# Designing an antibody Fv against steroid Delta-isomerase

The target is steroid Delta-isomerase from Actinomycetes: MTQKIRDTIERYVELVGSGPTQGIVDLYTEDATVEDPIGTPLRRGHEAIREFYSVFESLDRSTELRTDTVRIAGNHAAFMFDVVTVHGDQRFTVTPIDVMEFDEDGRIVRMRAYWNPEQDMRAEPA

The starting Fv, numbered sequentially along each chain, is: VH: QVQLVQSGAEVKKPGASVKVSCKASGYNVTSLLTNWVRQAPGQGLEWMGEIFLDSGQTYYDEKFQGRVTMTRDTSISTAYMELSRLRSDDTAVYYCARLVFHDMQFHEYWGQGTTVTVSS VL: DIQMTQSPSFLSASVGDRVTITCRASQSIKSYLAWYQQKPEKAPKRLIYKASYLDSGVPSRFSGSGSGTEFTLTISSLQPEDFATYYCQQEVKSPLTFGQGTKLEIK

Structure prediction before any mutation:
């Protein structure tokens, strides 16, 4: 169980960086929810989740899990990772903390991302 | 919803300076960088420079190096472009274009333009 | 500096026509090209970024293609509101230069 959850977290972070979008969607249960960032409208089910993650498709992006931040307790986990996007002479960095709940097969039932664009997103020369 | 408002039109004499402001308004926006672009009467768009609003780092077109200074005040969501030693061929509309983040997407917004007329 | 050259400089067309505007870079800009529309006495509006991605709210009749040094903007069925001046801009290296513009007029 703990290893299934760790595997899902590692795969999730990799797929956010590389795609494909359907690979991310397949990590979620069919009735899963995403709130990203916290305070924005809740997205429920695979169609809404696919639409959300499709925003990454136009981006030259990479991700890195901060492995020392991973905490797993029962069927819940929290972790931090970096999302870096590059466009020409611009680089954007987002550092969310994700909190997830999982089913018995290690699929994501609920995802909540904690970050504030003004504090946790930076733009700089690439 | 998101709006960039620039300072008003200016009439200047050769040799003077002008400082144009560009203020973002609207809730839940994060401004990332501002480009400054000018357009002389009947002419095309001319990129002047950019400022990264978090770091304050700037890049200028060599044509304006030594005459242009771009700054920002993040506490009031405002970017500035100052052009010194004005001459008649600096007569143009000056635009700011700002990259902002909201609704989980990157958006580019433009100010309404500031007409600067340089005449004796 | 990277020079951007648009063709044609002027284009006359009728509502319903398919129009194509080209932009050539003096060196490779990969896919870091944007297309802008500007109407008289208005600020430019970005239509396309990264050569082929439509900006938010842009009608699907607009499309972009190309990479490296040669790029196209296509309007599949021209509408009355599409008569404007169009600019390309490279976004790979400062200064982020614009093309000279293409004025699209009513025939």

All structures and binding effects described here are predicted by computation, and none has been measured.

## VH Leu32→Ile

The first candidate, VH Leu32→Ile in CDR-H1, is predicted to impair binding. Leucine lies against target Phe92, Met121 and Ala123, whereas isoleucine keeps only Phe92. Nearby, VH Thr30 loses its hydrogen bond to the backbone of target Glu118. Leucine and isoleucine are isomers, so shape is the likely cause.

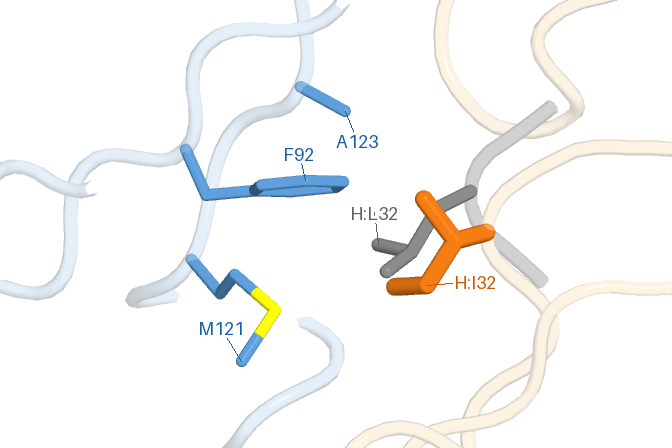
VH Leu32→Ile, with the old side chain in gray, the new one in orange, and target Phe92, Met121 and Ala123 in blue. The close-ups each come from a single predicted structure, whose polar contacts are dashed; only those that persist from model to model count as bonds in the text.

## VL Lys50→Glu

Reversing a CDR-L2 charge with VL Lys50→Glu is predicted to destabilize the complex. Lysine forms a salt bridge with target Asp60 and a hydrogen bond to the backbone of target Ser58. Glutamate loses both and places a negative charge beside the aspartate, probably turning attraction into repulsion.

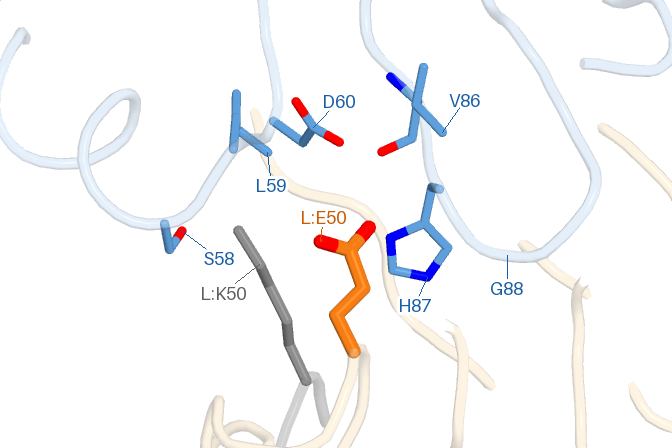
VL Lys50→Glu among target residues including Ser58, Leu59 and Asp60.

## VH Val29→Thr

VH Val29→Thr in CDR-H1 is predicted to leave binding about the same. Both side chains only graze target Glu118, which may explain why the added hydroxyl matters little. A salt bridge appears elsewhere, between VH Asp54 and target Arg122, without evident benefit. The starting design remains the parent sequence, the best so far and the basis for the next candidate.

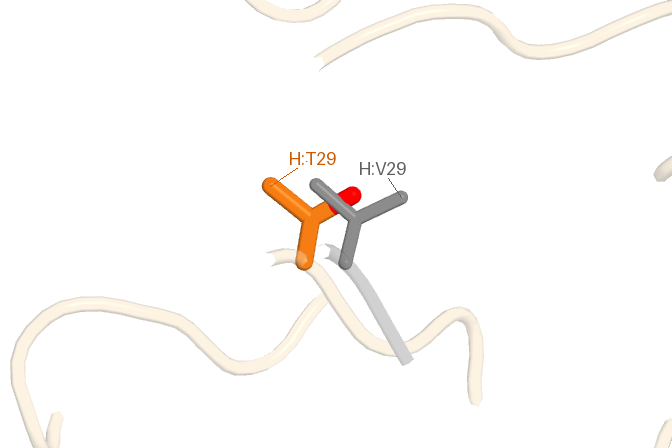
VH Val29→Thr, with no target residue near enough to be drawn.

## VH Phe101→Thr

In CDR-H3, VH Phe101→Thr is predicted to impair binding severely. The phenyl ring rests against target Trp115, Pro117 and Met121, a hydrophobic patch that a small polar side chain probably cannot cover. The candidate has no reliably modelled position on the target, so its contacts cannot be compared.

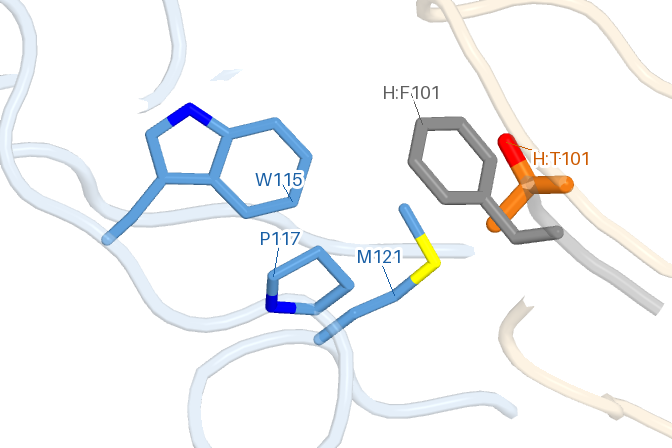
VH Phe101→Thr beside target Trp115, Pro117 and Met121.

## VL Tyr32→His

The CDR-L1 change VL Tyr32→His is predicted to destabilize the complex greatly. Tyrosine hydrogen-bonds to target Asp60 while leaning on His87 and Gly88. Histidine merely brushes target Asp60, Val86 and Gly88, and VL Glu91 loses its hydrogen bond to target His87. The shorter side chain seems unable to span both parts of this surface.

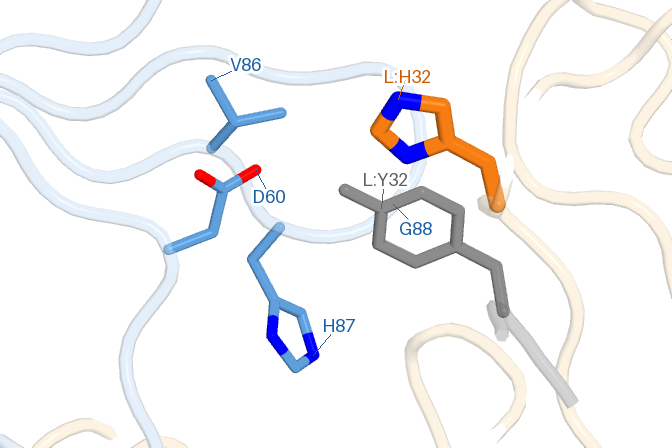
VL Tyr32→His with target Asp60, Val86, His87 and Gly88.

## VH Met104→Lys

Placing a charge in CDR-H3 through VH Met104→Lys is predicted to impair binding sharply. Methionine nestles against the aromatic rings of target Phe52 and Trp115. No trustworthy arrangement of the complex emerges with lysine. One plausible reason is the cost of stripping water from a charged group to seat it in a hydrophobic site.

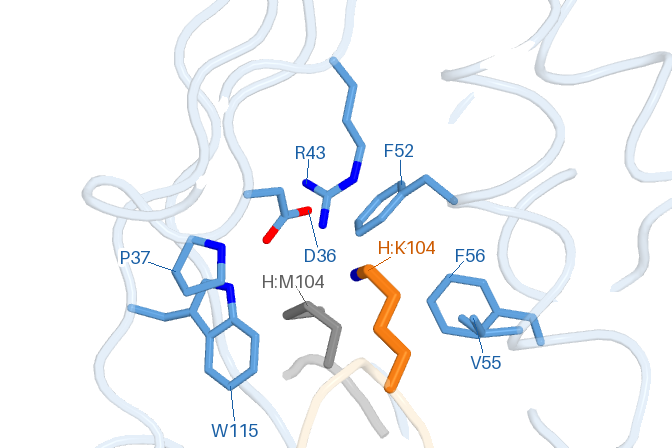
VH Met104→Lys laid onto the pose of the parent sequence, near target Phe52, Val55 and Trp115.

## VH Phe52→Tyr

VH Phe52→Tyr in CDR-H2 is predicted to stabilize the complex greatly, and this candidate becomes the parent sequence. Phenylalanine contacts target Gln90, Ala123, Glu124 and Pro125, and tyrosine keeps all but Gln90. Across the interface, VL Val92 and VL Ser94 gain backbone hydrogen bonds with target Asp89.

The new hydroxyl has no modelled hydrogen bond to the target, so the local contacts do not explain the size of the gain. The Fv may settle a little differently, helping CDR-L3 meet the target loop around Asp89.

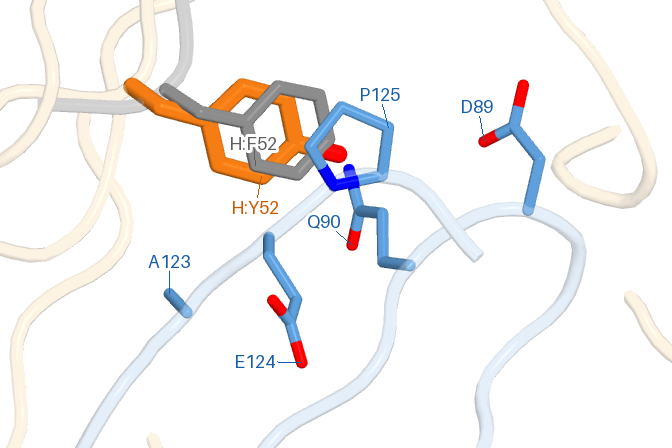
VH Phe52→Tyr with target Asp89, Gln90, Ala123, Glu124 and Pro125.

## VL Glu91→Asp

Shortening a CDR-L3 side chain with VL Glu91→Asp leaves predicted binding essentially unchanged. Both acids hydrogen-bond to target His87, and aspartate also sits against that residue. Either length apparently delivers a carboxylate to the histidine, and the parent sequence keeps glutamate.

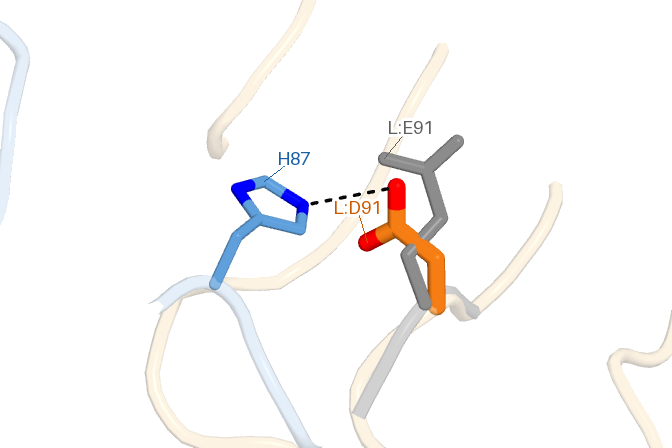
VL Glu91→Asp next to target His87.

## VH Met104→Phe

The candidate carrying VH Met104→Phe is predicted to destabilize the complex. The ring retains methionine's contacts with target Phe52 and Trp115 and adds Asp36, Pro37 and Val55. However, VH Phe101 loses contact with target Pro117. A rigid, bulky group may disturb the seating of CDR-H3, so touching more of the target need not mean fitting it better.

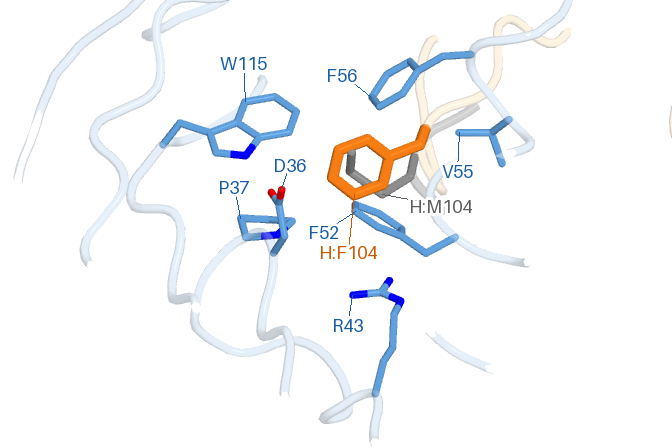
VH Met104→Phe among target residues including Asp36, Pro37, Phe52, Val55 and Trp115.

## VH Met104→Ile

VH Met104→Ile is predicted to impair binding. Isoleucine still meets target Phe52 and Trp115 and adds Pro37, so the contacts offer no clear cause. Together with the lysine and phenylalanine candidates, it suggests that this site prefers a side chain that is uncharged, unbranched and flexible.

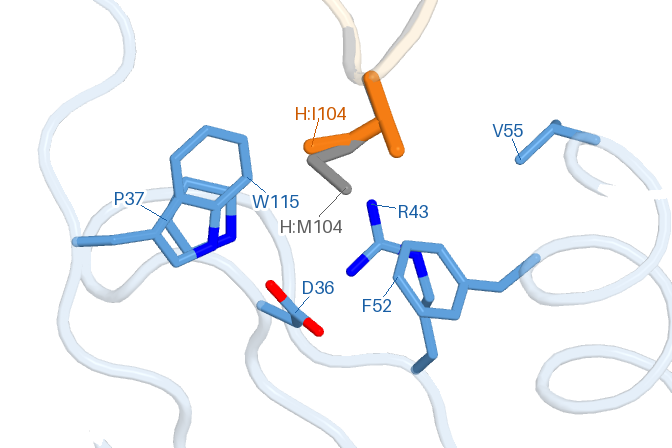
VH Met104→Ile near target Pro37, Phe52 and Trp115.

## VH Phe101→Glu

Introducing an acid with VH Phe101→Glu is predicted to destabilize the complex severely. Glutamate keeps the contact with target Met121 but gives up Trp115 and Pro117, while VH Met104 trades target Phe52 for Phe56. The penalty probably combines lost packing with a charge placed against a nonpolar surface.

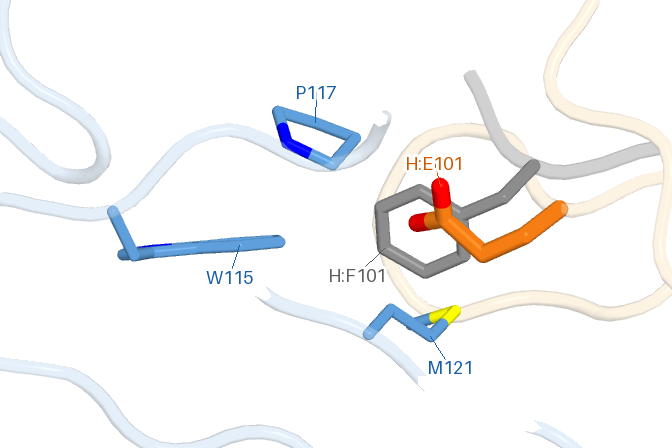
VH Phe101→Glu with target Trp115, Pro117 and Met121.

## VH Phe101→Met

At the same position, VH Phe101→Met is predicted to impair binding. Of the ring's target partners, methionine retains only Met121. VH Thr30 gains a hydrogen bond to the backbone of target Pro117 but no longer packs against Glu118. The setback is milder than with threonine or glutamate, suggesting that hydrophobicity helps but that covering the whole patch takes a broad ring.

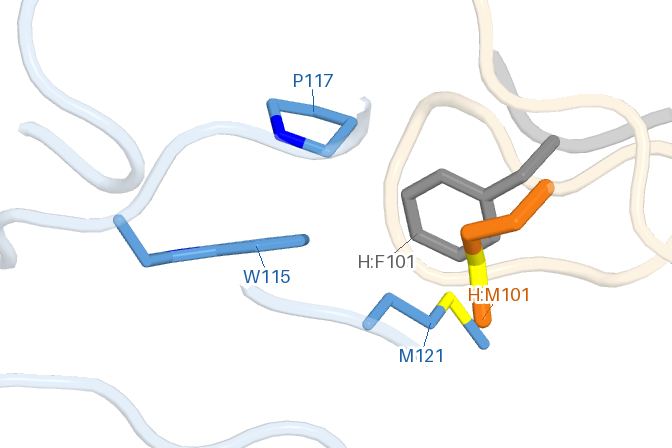
VH Phe101→Met alongside target Trp115, Pro117 and Met121.

## VL Val92→Asn

In CDR-L3, VL Val92→Asn is predicted to improve binding, and it joins VH Tyr52 in the parent sequence. Before and after the change, this residue's backbone hydrogen-bonds to the backbone of target Asp89, so the contacts do not account for the gain. Asparagine might favor the required loop shape or suit the polar surroundings better than valine.

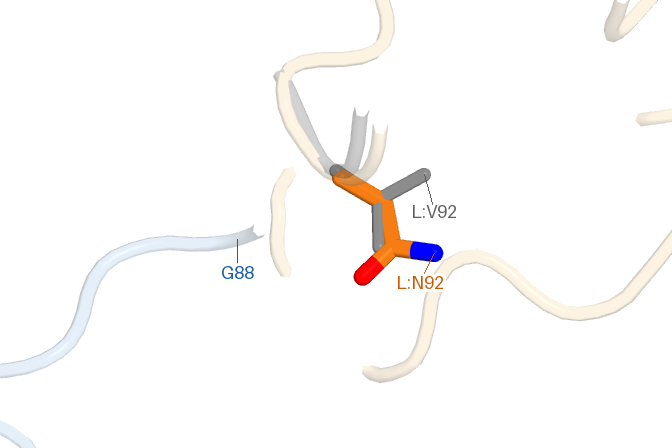
VL Val92→Asn beside target Gly88.

## VH Tyr52→His

VH Tyr52→His is predicted to destabilize the complex substantially. Tyrosine lies along target Ala123, Glu124 and Pro125, whereas histidine keeps only Glu124 and forms a hydrogen bond to Gln90. VH Thr30 also loses its hydrogen bond to target Glu118, and VH Leu33 its contact with target Phe92. The new polar interaction apparently cannot replace a larger ring's coverage of the target strand.

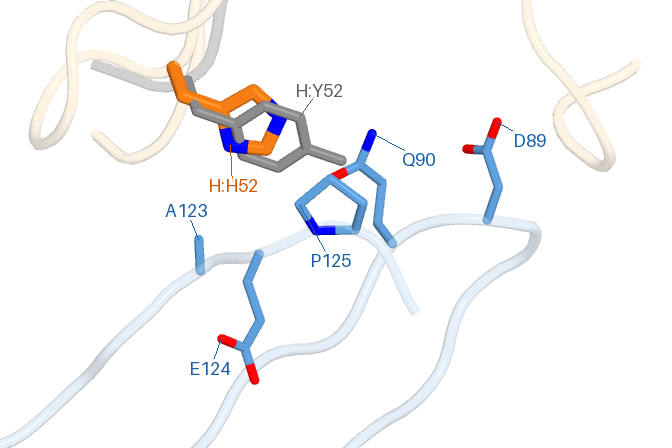
VH Tyr52→His near target Gln90, Ala123, Glu124 and Pro125.

## VL Lys50→Tyr

Exchanging a charge for a ring, VL Lys50→Tyr is predicted to impair binding greatly. Tyrosine rests against target Ser58 but loses both the hydrogen bond to its backbone and the salt bridge to Asp60. Gains elsewhere, including a hydrogen bond from VL Tyr53 to the backbone of target Glu57, do not compensate. Since a neutral replacement also fares poorly, lysine's own interactions probably matter beyond simply avoiding repulsion.

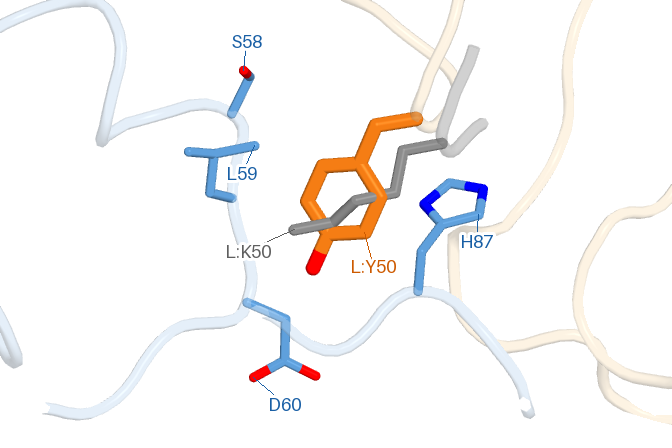
VL Lys50→Tyr with target Ser58, Leu59, Asp60 and His87.

## VL Ser94→Thr

The CDR-L3 change VL Ser94→Thr is predicted to neither stabilize nor destabilize the complex appreciably. Threonine preserves the backbone hydrogen bond to target Asp89 and adds one through its side chain. Such a bond may yield little if it merely replaces one with water. Serine stays in the parent sequence.

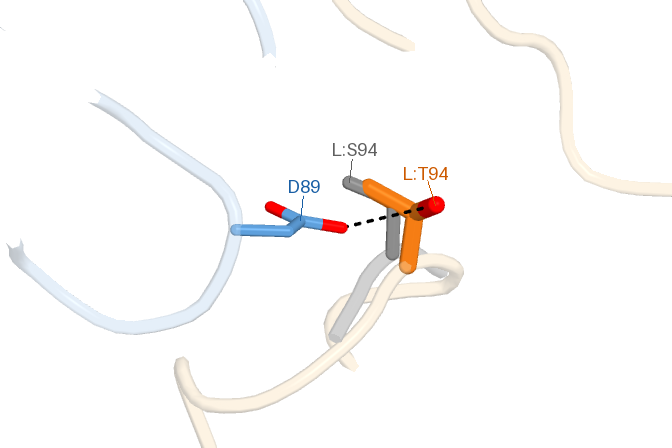
VL Ser94→Thr next to target Asp89.

## VH Thr30→Val

With VH Thr30→Val in CDR-H1, predicted binding holds roughly steady. Valine loses threonine's hydrogen bond to target Glu118 but still fits against Pro117 and Glu118. Their shared branched shape seems to count for more than the hydroxyl. The change is not carried forward.

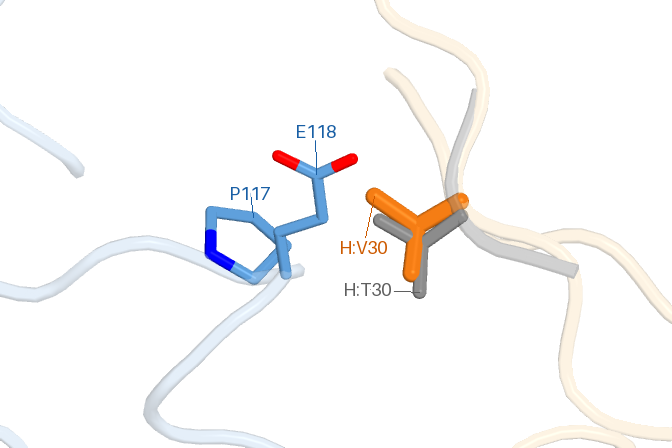
VH Thr30→Val beside target Pro117 and Glu118.

## The resulting design

The best design combines VH Phe52→Tyr with VL Val92→Asn, a pairing predicted to improve binding greatly over the start. Its sequence is: VH: QVQLVQSGAEVKKPGASVKVSCKASGYNVTSLLTNWVRQAPGQGLEWMGEIYLDSGQTYYDEKFQGRVTMTRDTSISTAYMELSRLRSDDTAVYYCARLVFHDMQFHEYWGQGTTVTVSS VL: DIQMTQSPSFLSASVGDRVTITCRASQSIKSYLAWYQQKPEKAPKRLIYKASYLDSGVPSRFSGSGSGTEFTLTISSLQPEDFATYYCQQENKSPLTFGQGTKLEIK

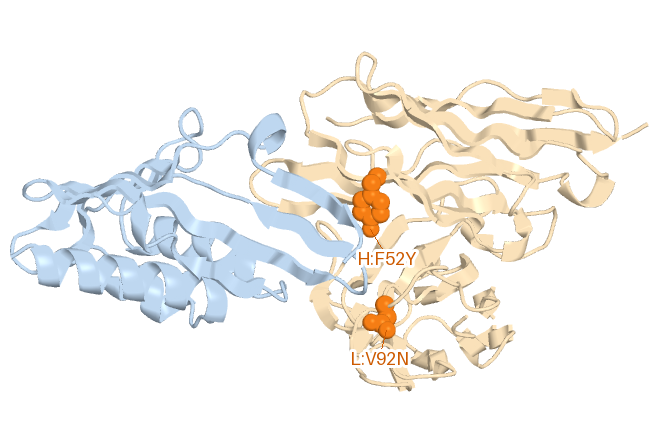
The whole final complex, with the target in pale blue, the binder in pale orange, and the side chains from VH Phe52→Tyr and VL Val92→Asn as orange spheres.

## What this target wants from a binder

On the VH side, the predictions favor nonpolar packing with closely matched shapes. They prefer an aromatic ring at VH 101 against target Trp115, Pro117 and Met121, and a flexible methionine at VH 104 against target Phe52 and Trp115. Leucine is preferred to isoleucine at VH 32, and tyrosine is the best of the rings tried at VH 52, along target Ala123 to Pro125.

On the VL side, they favor polar partners with enough reach. VL Lys50 and VL Tyr32 both engage target Asp60, and either acid at VL 91 serves target His87. CDR-L3 meets target Asp89 through backbone hydrogen bonds, with asparagine preferred to valine at VL 92. VH 29, VH 30 and VL 94 tolerate the conservative changes tried.

The predictions argue against glutamate at VH 101 or lysine at VH 104, where the surface is hydrophobic, and against threonine or methionine in place of the VH 101 ring. They also disfavor added bulk or branching at VH 104, histidine at VH 52 or VL 32, and loss of the positive charge beside target Asp60.